Q: The target is D-ribose pyranase from Staphylococcus aureus.

Target sequence: MKKSAVLNEHISKAIATIGHFDLLTINDAGMPIPNDHRRIDLAVTKNLPRFIDVLATVLEEMEIQKIYLAEEIKEHNPTQLQQIKQLISSEIEIIFIPHEEMKSNLAHPLNKGNIRTGETTPYSNIALESNVTF

Starting minibinder: SIEMRERLLEEAIKEYMKVYERLRELREEYKEAGNEDEEIEREIEELEVEKQILSRMISILFFGGSDMYVEFNRDN

Predicted complex (target, then binder):
């Protein structure tokens, strides 16, 4: 019986290879994700898939210890911020950084995957920092 | 420099993992002592503080900014 929520082979591979402190990002359609082996482009059309649906699915299989969000989300997309907070467990640190820092770190050596969604609302980007439960 | 930050990041992660592993060992020892050994409890508390400091340093070294703002989701 299938117990995994993630059917996408590239996402499953990224999650399986993530070590403690490694990052996995989930991004809106406009995020300038590098065209390298870490790019996982799920976008079909505007808002398909939605950012929040991809996030919820990844979180069923990935243990995290922190998330990073653009500070700009607070003013420009409070609805998305609230939806993110509803998915994250109560002990998780939420770290806000400038959106430019989010973009500059998409190529960081500890970043193991950059997922692109069809999301069109602004600043819908998250970096998930992995925890290890052993 | 960027290279200095990356070196410091690697060192901070290594130190964090040493503290993390020591905490795991101490929590097992504490449980074996019936959760009543004050010396173990104090060491756990000190290492928990050190772990949090290292976690924050790692985030700063990742994203390079004094502009970082931290919340805990538990305050929703």
């Amino acid at each position: 019986m299938k117990k995994s929520a993630v059917l996408n082979e590239h996402i499953s591979k990224a999650i399986a290879t993530i070590g403690h402190f490694d990052l996995l990002t989930i991004n809106d359609a406009g995020m300038p994700i590098p065209n390298d082996h870490r790019r996982i482009d799920l976008a079909v059309t505007k808002n398909l898939p939605r950012f929040i649906d991809v996030l919820a699915t990844v979180l069923e299989e990935m243990e995290i210890q922190k998330i990073y969000l653009a500070e700009e989300i607070k003013e420009h997309n409070p609805t998305q911020l609230q939806q993110i907070k509803q998915l994250i467990s109560s002990e998780i640190e939420i770290i806000f950084i400038p959106h430019e820092e989010m973009k500059s770190n998409l190529a960081h050596p500890l970043n193991k995957g950059n997922i692109r969604t069809g999301e069109t609302t602004p600043y819908s980007n998250i970096a998930l920092e992995s925890n290890v439960t052993f | 420099s960027i290279e200095m930050r990356e070196r410091l990041l690697e060192e901070a992660i290594k130190e964090y993992m040493k503290v993390y592993e020591r905490l795991r060992e101490l929590r097992e020892e504490y449980k074996e002592a019936g959760n009543e050994d004050e010396e173990i409890e104090r060491e756990i508390e000190e290492l928990e503080v050190e772990k949090q400091i290292l976690s924050r340093m790692i985030s700063i070294l990742f994203f390079g900014g004094s502009d970082m703002y931290v919340e805990f989701n538990r305050d929703n």

A: Every structure and binding outcome discussed here is computed, not measured.

Q: What does Glu41→Lys + Tyr69→Glu do for the binder?

A: It scores about the same as the start, so neither substitution is kept. Neither design can be placed reliably on the target, leaving no contacts to compare.

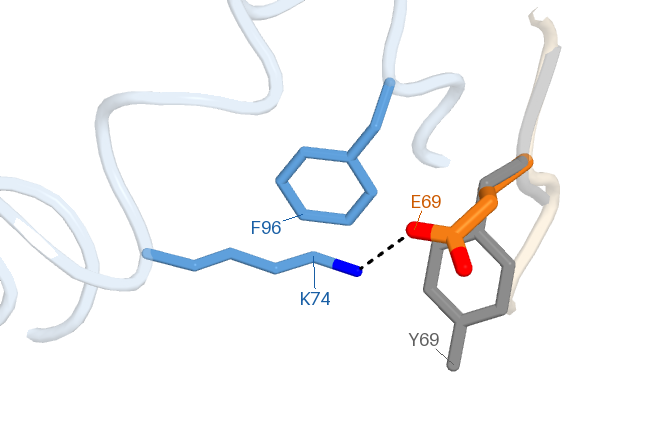
Tyr69→Glu with target Lys74 and Phe96, showing the old side chain in gray, the new in orange and target residues in blue. Here and below, any dashes link polar atoms that lie close in one sampled model; only those that persist from model to model count as bonds in the text.

Q: What about Phe62→Ile + Tyr69→Thr + Arg74→Ser?

A: This mutant is expected to be a stronger binder and becomes the best design so far. A defined interface appears: Ile62 rests against target His108 and Leu110, Thr69 pairs its backbone with that of target Phe96, and Ser74 grazes target Ser90. No single substitution can take the credit.

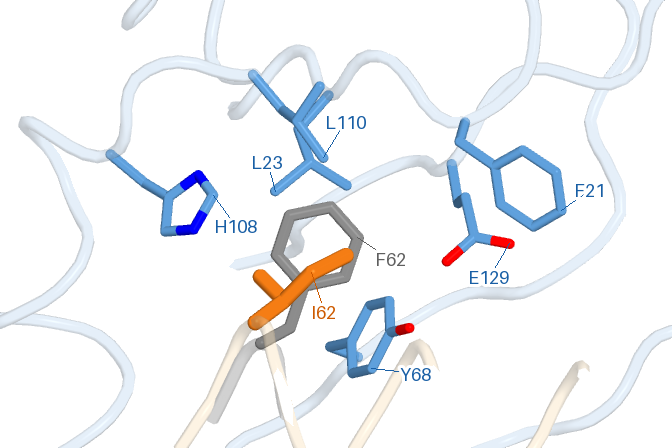
Phe62→Ile with target Phe21, Leu23, Tyr68, His108, Leu110 and Glu129.

Q: And Ile13→Met + Thr69→Trp on that design?

A: The calculation has no preference, so both are dropped. Met13 adds target Leu110 to the existing Phe21 contact, but Trp69 loses the backbone hydrogen bond. The binder shifts, and its Met68 leaves target Ile95 and Ile97. Gains and losses may cancel.

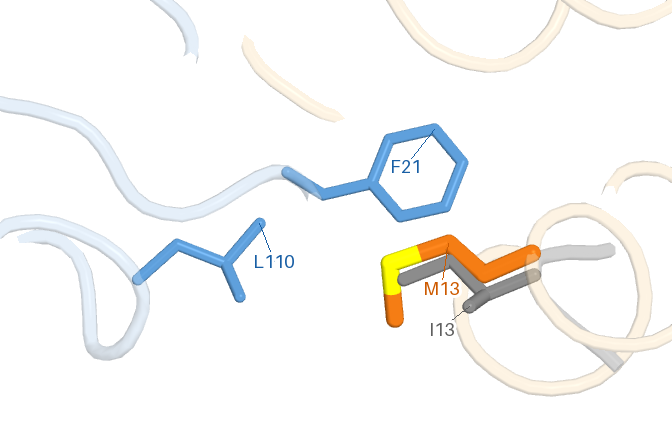
Ile13→Met with target Phe21 and Leu110.

Q: How does Glu71→Ile + Asn73→Tyr fare?

A: It scores far below the best design so far and has no dependable placement. Binder Glu71 had formed a salt bridge with target Lys74, while Asn73 hydrogen-bonded to the backbone of target Lys85 and Ile88. A bulky tyrosine probably cannot replace that small amide, though its effect is not isolated.

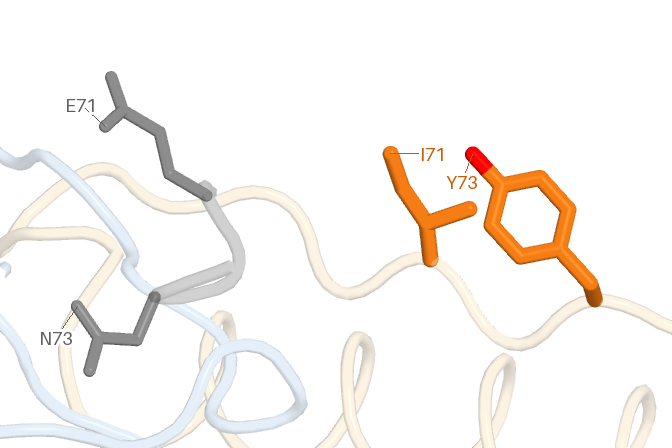
Asn73→Tyr + Glu71→Ile, with the old binder laid onto the new pose.

Q: What about Thr69→Tyr + Glu71→Ile?

A: The calculation disfavors it. Both positions keep their backbone pairing and add packing, Tyr69 against target Phe96 and Ile71 against target Ile94. That apparently fails to offset the losses, which include the salt bridge and a hydrogen bond from binder Gln52 to target Glu93.

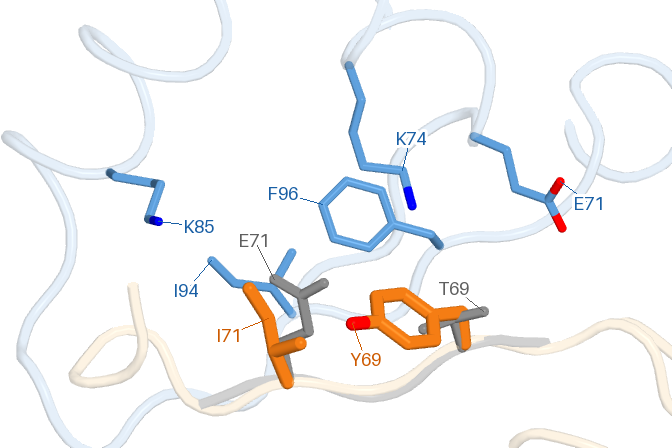
Glu71→Ile + Thr69→Tyr with target Glu71, Lys74, Lys85, Ile94 and Phe96.

Q: And Ile13→Met + Asp67→Gly?

A: This pair scores above the best design so far and is carried forward. Contacts at both positions are unchanged, but binder Ser55 and Thr69 gain hydrogen bonds to target Glu93 and Glu71, respectively. Glycine may let the loop settle, or removing a charge near target Glu101 may help; Met13 could also contribute.

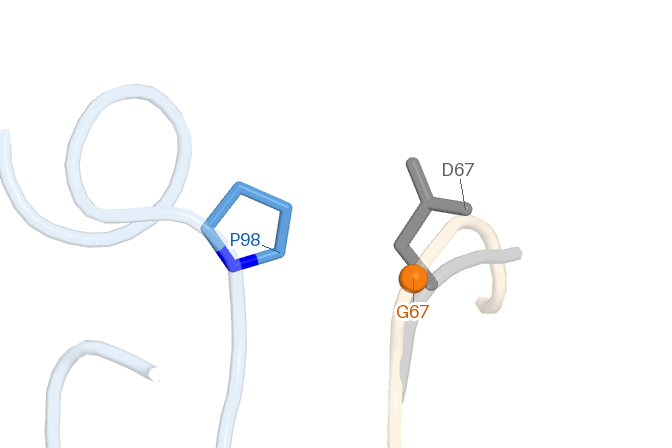
Asp67→Gly with target Pro98.

Q: What happens with Arg24→Val + Ile58→Val?

A: Predicted binding is about unchanged, and the mutant is set aside. Position 24 has no lasting contact either way, and the shorter Val58 still reaches target Phe21.

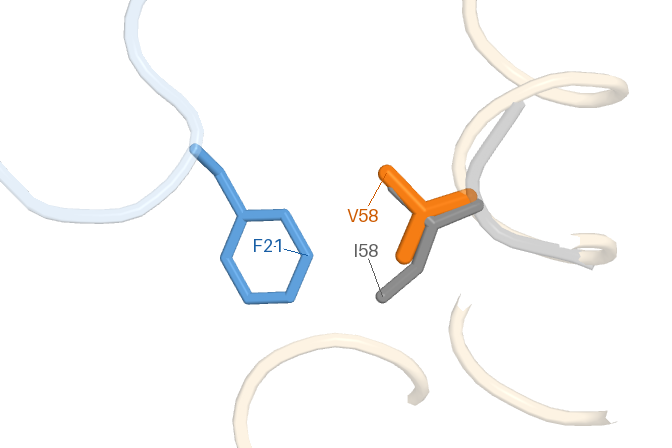
Ile58→Val with target Phe21.

Q: And Ile58→Val + Phe72→Lys?

A: The calculation favors this mutant, making it the best design so far. Val58 keeps target Phe21, while Lys72 only brushes target Ile92 and Glu93, where phenylalanine had leaned on Glu93. Lysine may suit that acidic neighbor better, but the contacts do not explain the gain.

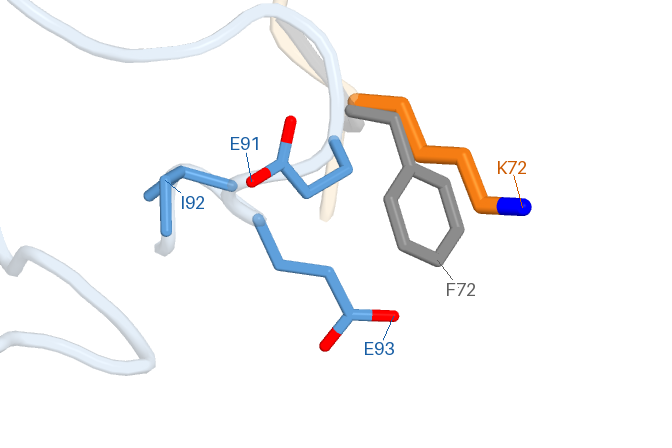
Phe72→Lys with target Glu91, Ile92 and Glu93.

Q: How about Met13→Ile + Arg27→Lys + Glu41→Lys?

A: It scores about level, so nothing is adopted. Ile13 holds target Phe21 but releases Leu110, which binder Leu9 picks up, perhaps compensating. Positions 27 and 41 stay off the interface.

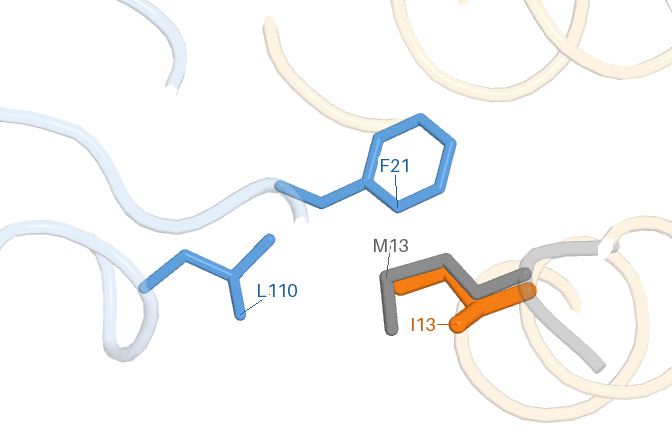
Met13→Ile with target Phe21 and Leu110.

Q: What does Met13→Asn + Phe63→Lys + Ser74→Thr do?

A: It is expected to be a much weaker binder, with no reliable binding position. Met13 had covered target Phe21 and Leu110, Phe63 sat among target Leu23, Tyr68, Ile97 and Asn105, and Ser74 paired with target Ser90. Putting polar or charged groups on the two largely hydrophobic patches is the likely problem, since burying them strips away their water.

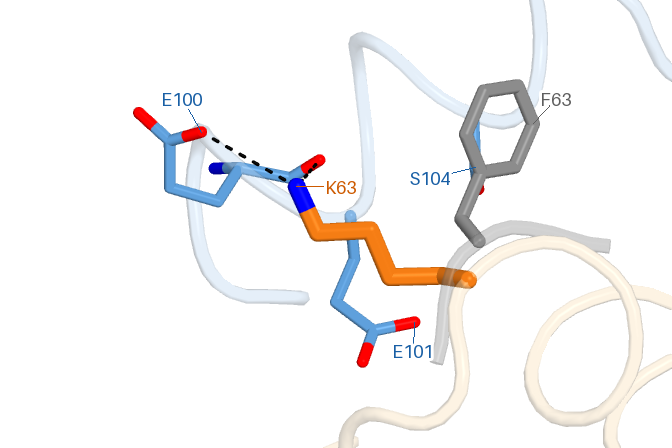
Phe63→Lys with target Glu100, Glu101 and Ser104, the old binder laid onto the new pose.

Q: And Arg24→Val + Asn76→Gln?

A: The pair is neither favored nor disfavored, and is not kept. Position 24 again has no partner, and Gln76 gives up only a glancing contact with target Lys85.

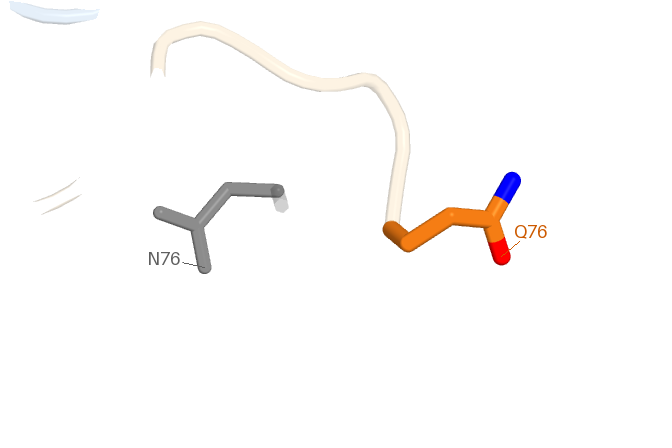
Asn76→Gln, with the old binder laid onto the new pose.

Q: What about Glu6→Met + Glu39→Ala?

A: This one roughly ties with the best design so far, which stands. Met6 lies against target His108 and Pro109, where glutamate hardly reached Pro109, and position 39 remains out of contact. Meanwhile binder Val70 loses target Ile95, so extra packing in one place need not bring a net gain.

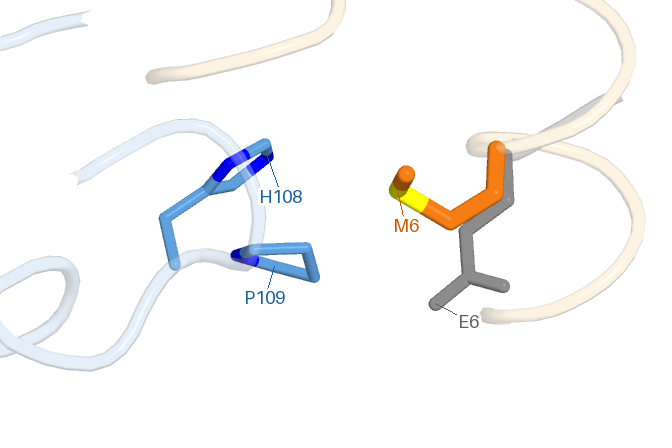
Glu6→Met with target His108 and Pro109.

Q: How does Thr69→Lys + Glu71→Ile + Ser74→Asn compare?

A: It scores below the best design so far. Backbone pairing survives at all three positions, but the hydrogen bond to target Glu71, the salt bridge to target Lys74 and the packing against target Ser90 disappear. Lys69 also brings a positive charge near target Lys74, probably adding repulsion.

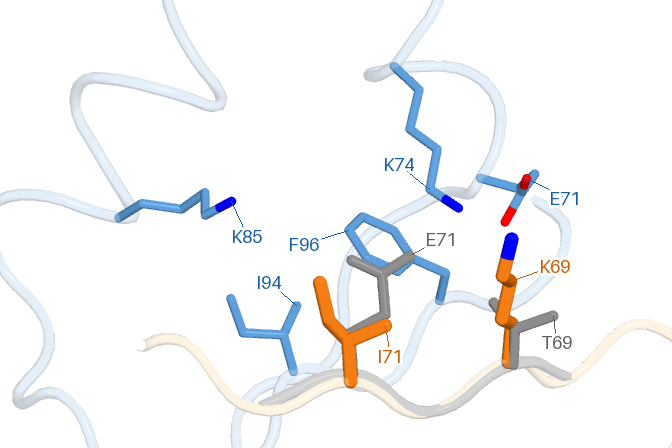
Glu71→Ile + Thr69→Lys with target Glu71, Lys74, Lys85, Ile94 and Phe96.

Q: And Ala33→Leu + Glu71→Val + Ser74→Asn?

A: It is expected to bind about equally well and is not adopted. Leu33 has no stable contact, and Asn74 preserves serine's contacts. Val71 loses the salt bridge but still pairs with target Ile94 and touches Phe96. The bridge therefore seems dispensable, and its loss alone cannot explain the Ile71 mutants.

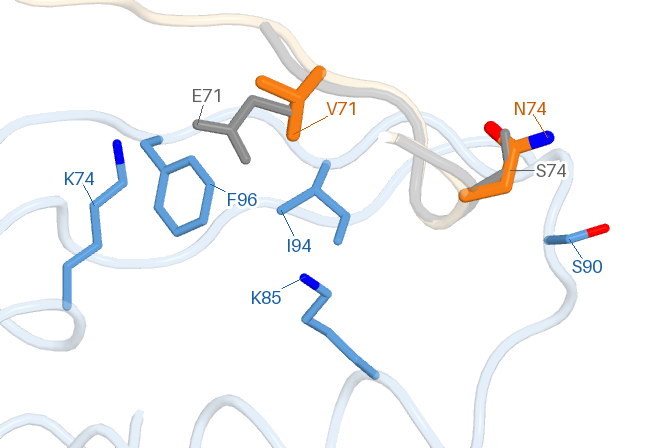
Glu71→Val + Ser74→Asn with target Lys74, Lys85, Ser90, Ile94 and Phe96.

Q: What happens with Tyr16→Leu + Phe63→Met?

A: The calculation strongly disfavors it. Leu16 keeps target Phe21 but loses His20, and Met63 loses target Leu23. New contacts from binder Met17 and Glu21 do not rescue it. Both replacements are hydrophobic, suggesting that a broad aromatic ring matters at one or both sites.

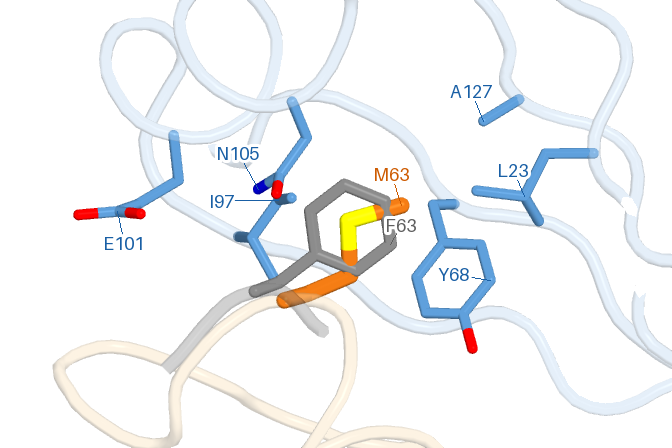
Phe63→Met with target Leu23, Tyr68, Ile97, Glu101, Asn105 and Ala127.

Q: What about Tyr16→Met + Ser55→Tyr + Phe63→Ile?

A: A far weaker binder is expected, and its placement becomes uncertain. The same two rings are removed, and a large tyrosine replaces the serine that hydrogen-bonded to target Lys66. Lost packing, crowding or both could be responsible.

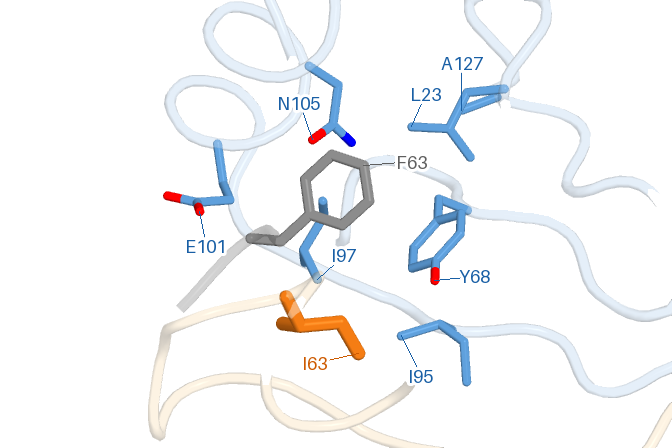
Phe63→Ile with target residues including Leu23, Tyr68, Ile97 and Asn105.

Q: And Tyr16→Ile + Met17→Leu + Gln52→Asn?

A: It scores far below the best design so far. Ile16 loses target His20, Leu17 takes up that contact in place of target Val132, and Asn52 loses a faint contact with target Glu93. With Phe63 intact here, suspicion falls on losing Tyr16, though that is never changed alone.

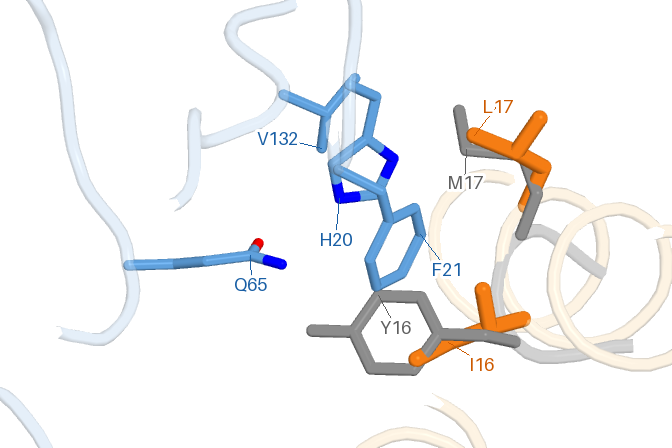
Tyr16→Ile + Met17→Leu with target His20, Phe21, Gln65 and Val132.

Q: Which design comes out best overall?

A: The one carrying Ile13→Met + Ile58→Val + Phe62→Ile + Asp67→Gly + Tyr69→Thr + Phe72→Lys + Arg74→Ser. It scores far above the start, with a confidently predicted interface.

Final sequence: SIEMRERLLEEAMKEYMKVYERLRELREEYKEAGNEDEEIEREIEELEVEKQILSRMVSILIFGGSGMTVEKNSDN

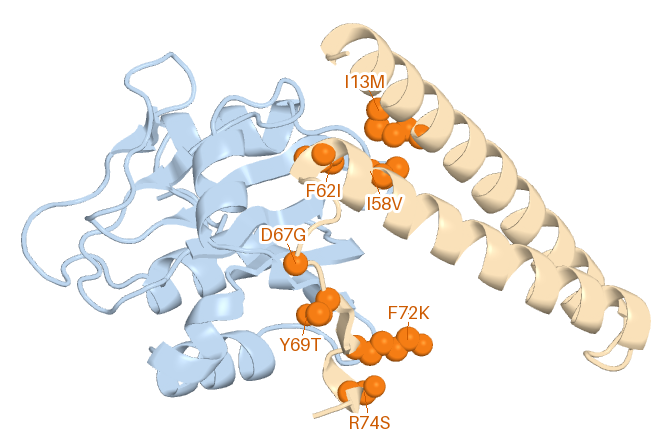
The final complex, with the target pale blue, the binder pale orange and side chains that differ from the start as orange spheres.

Q: What does this target want from a binder?

A: The predictions favor hydrophobic helix faces beside a paired strand. On the helices, they prefer aromatic Tyr16 against target His20 and Phe21, and Phe63 among target Leu23, Tyr68 and Ile97. Aliphatic side chains at 13, 58 and 62 cover target Phe21, His108 and Leu110, while small, polar Ser55 and Ser59 hydrogen-bond to target Lys66.

The strand pairs with target Ile94 and Phe96, with threonine favored at 69 and glutamate or, in one combination, valine accepted at 71. Beyond it, Asn73 hydrogen-bonds to the target backbone from Lys85 to Ser89.

Although the substitutions come in groups, the predictions argue against removing the two rings, putting polar groups at 13 and 63, adding bulk at 55 or 73, and using lysine at 69 or isoleucine at 71. Changes away from the interface appear to offer little.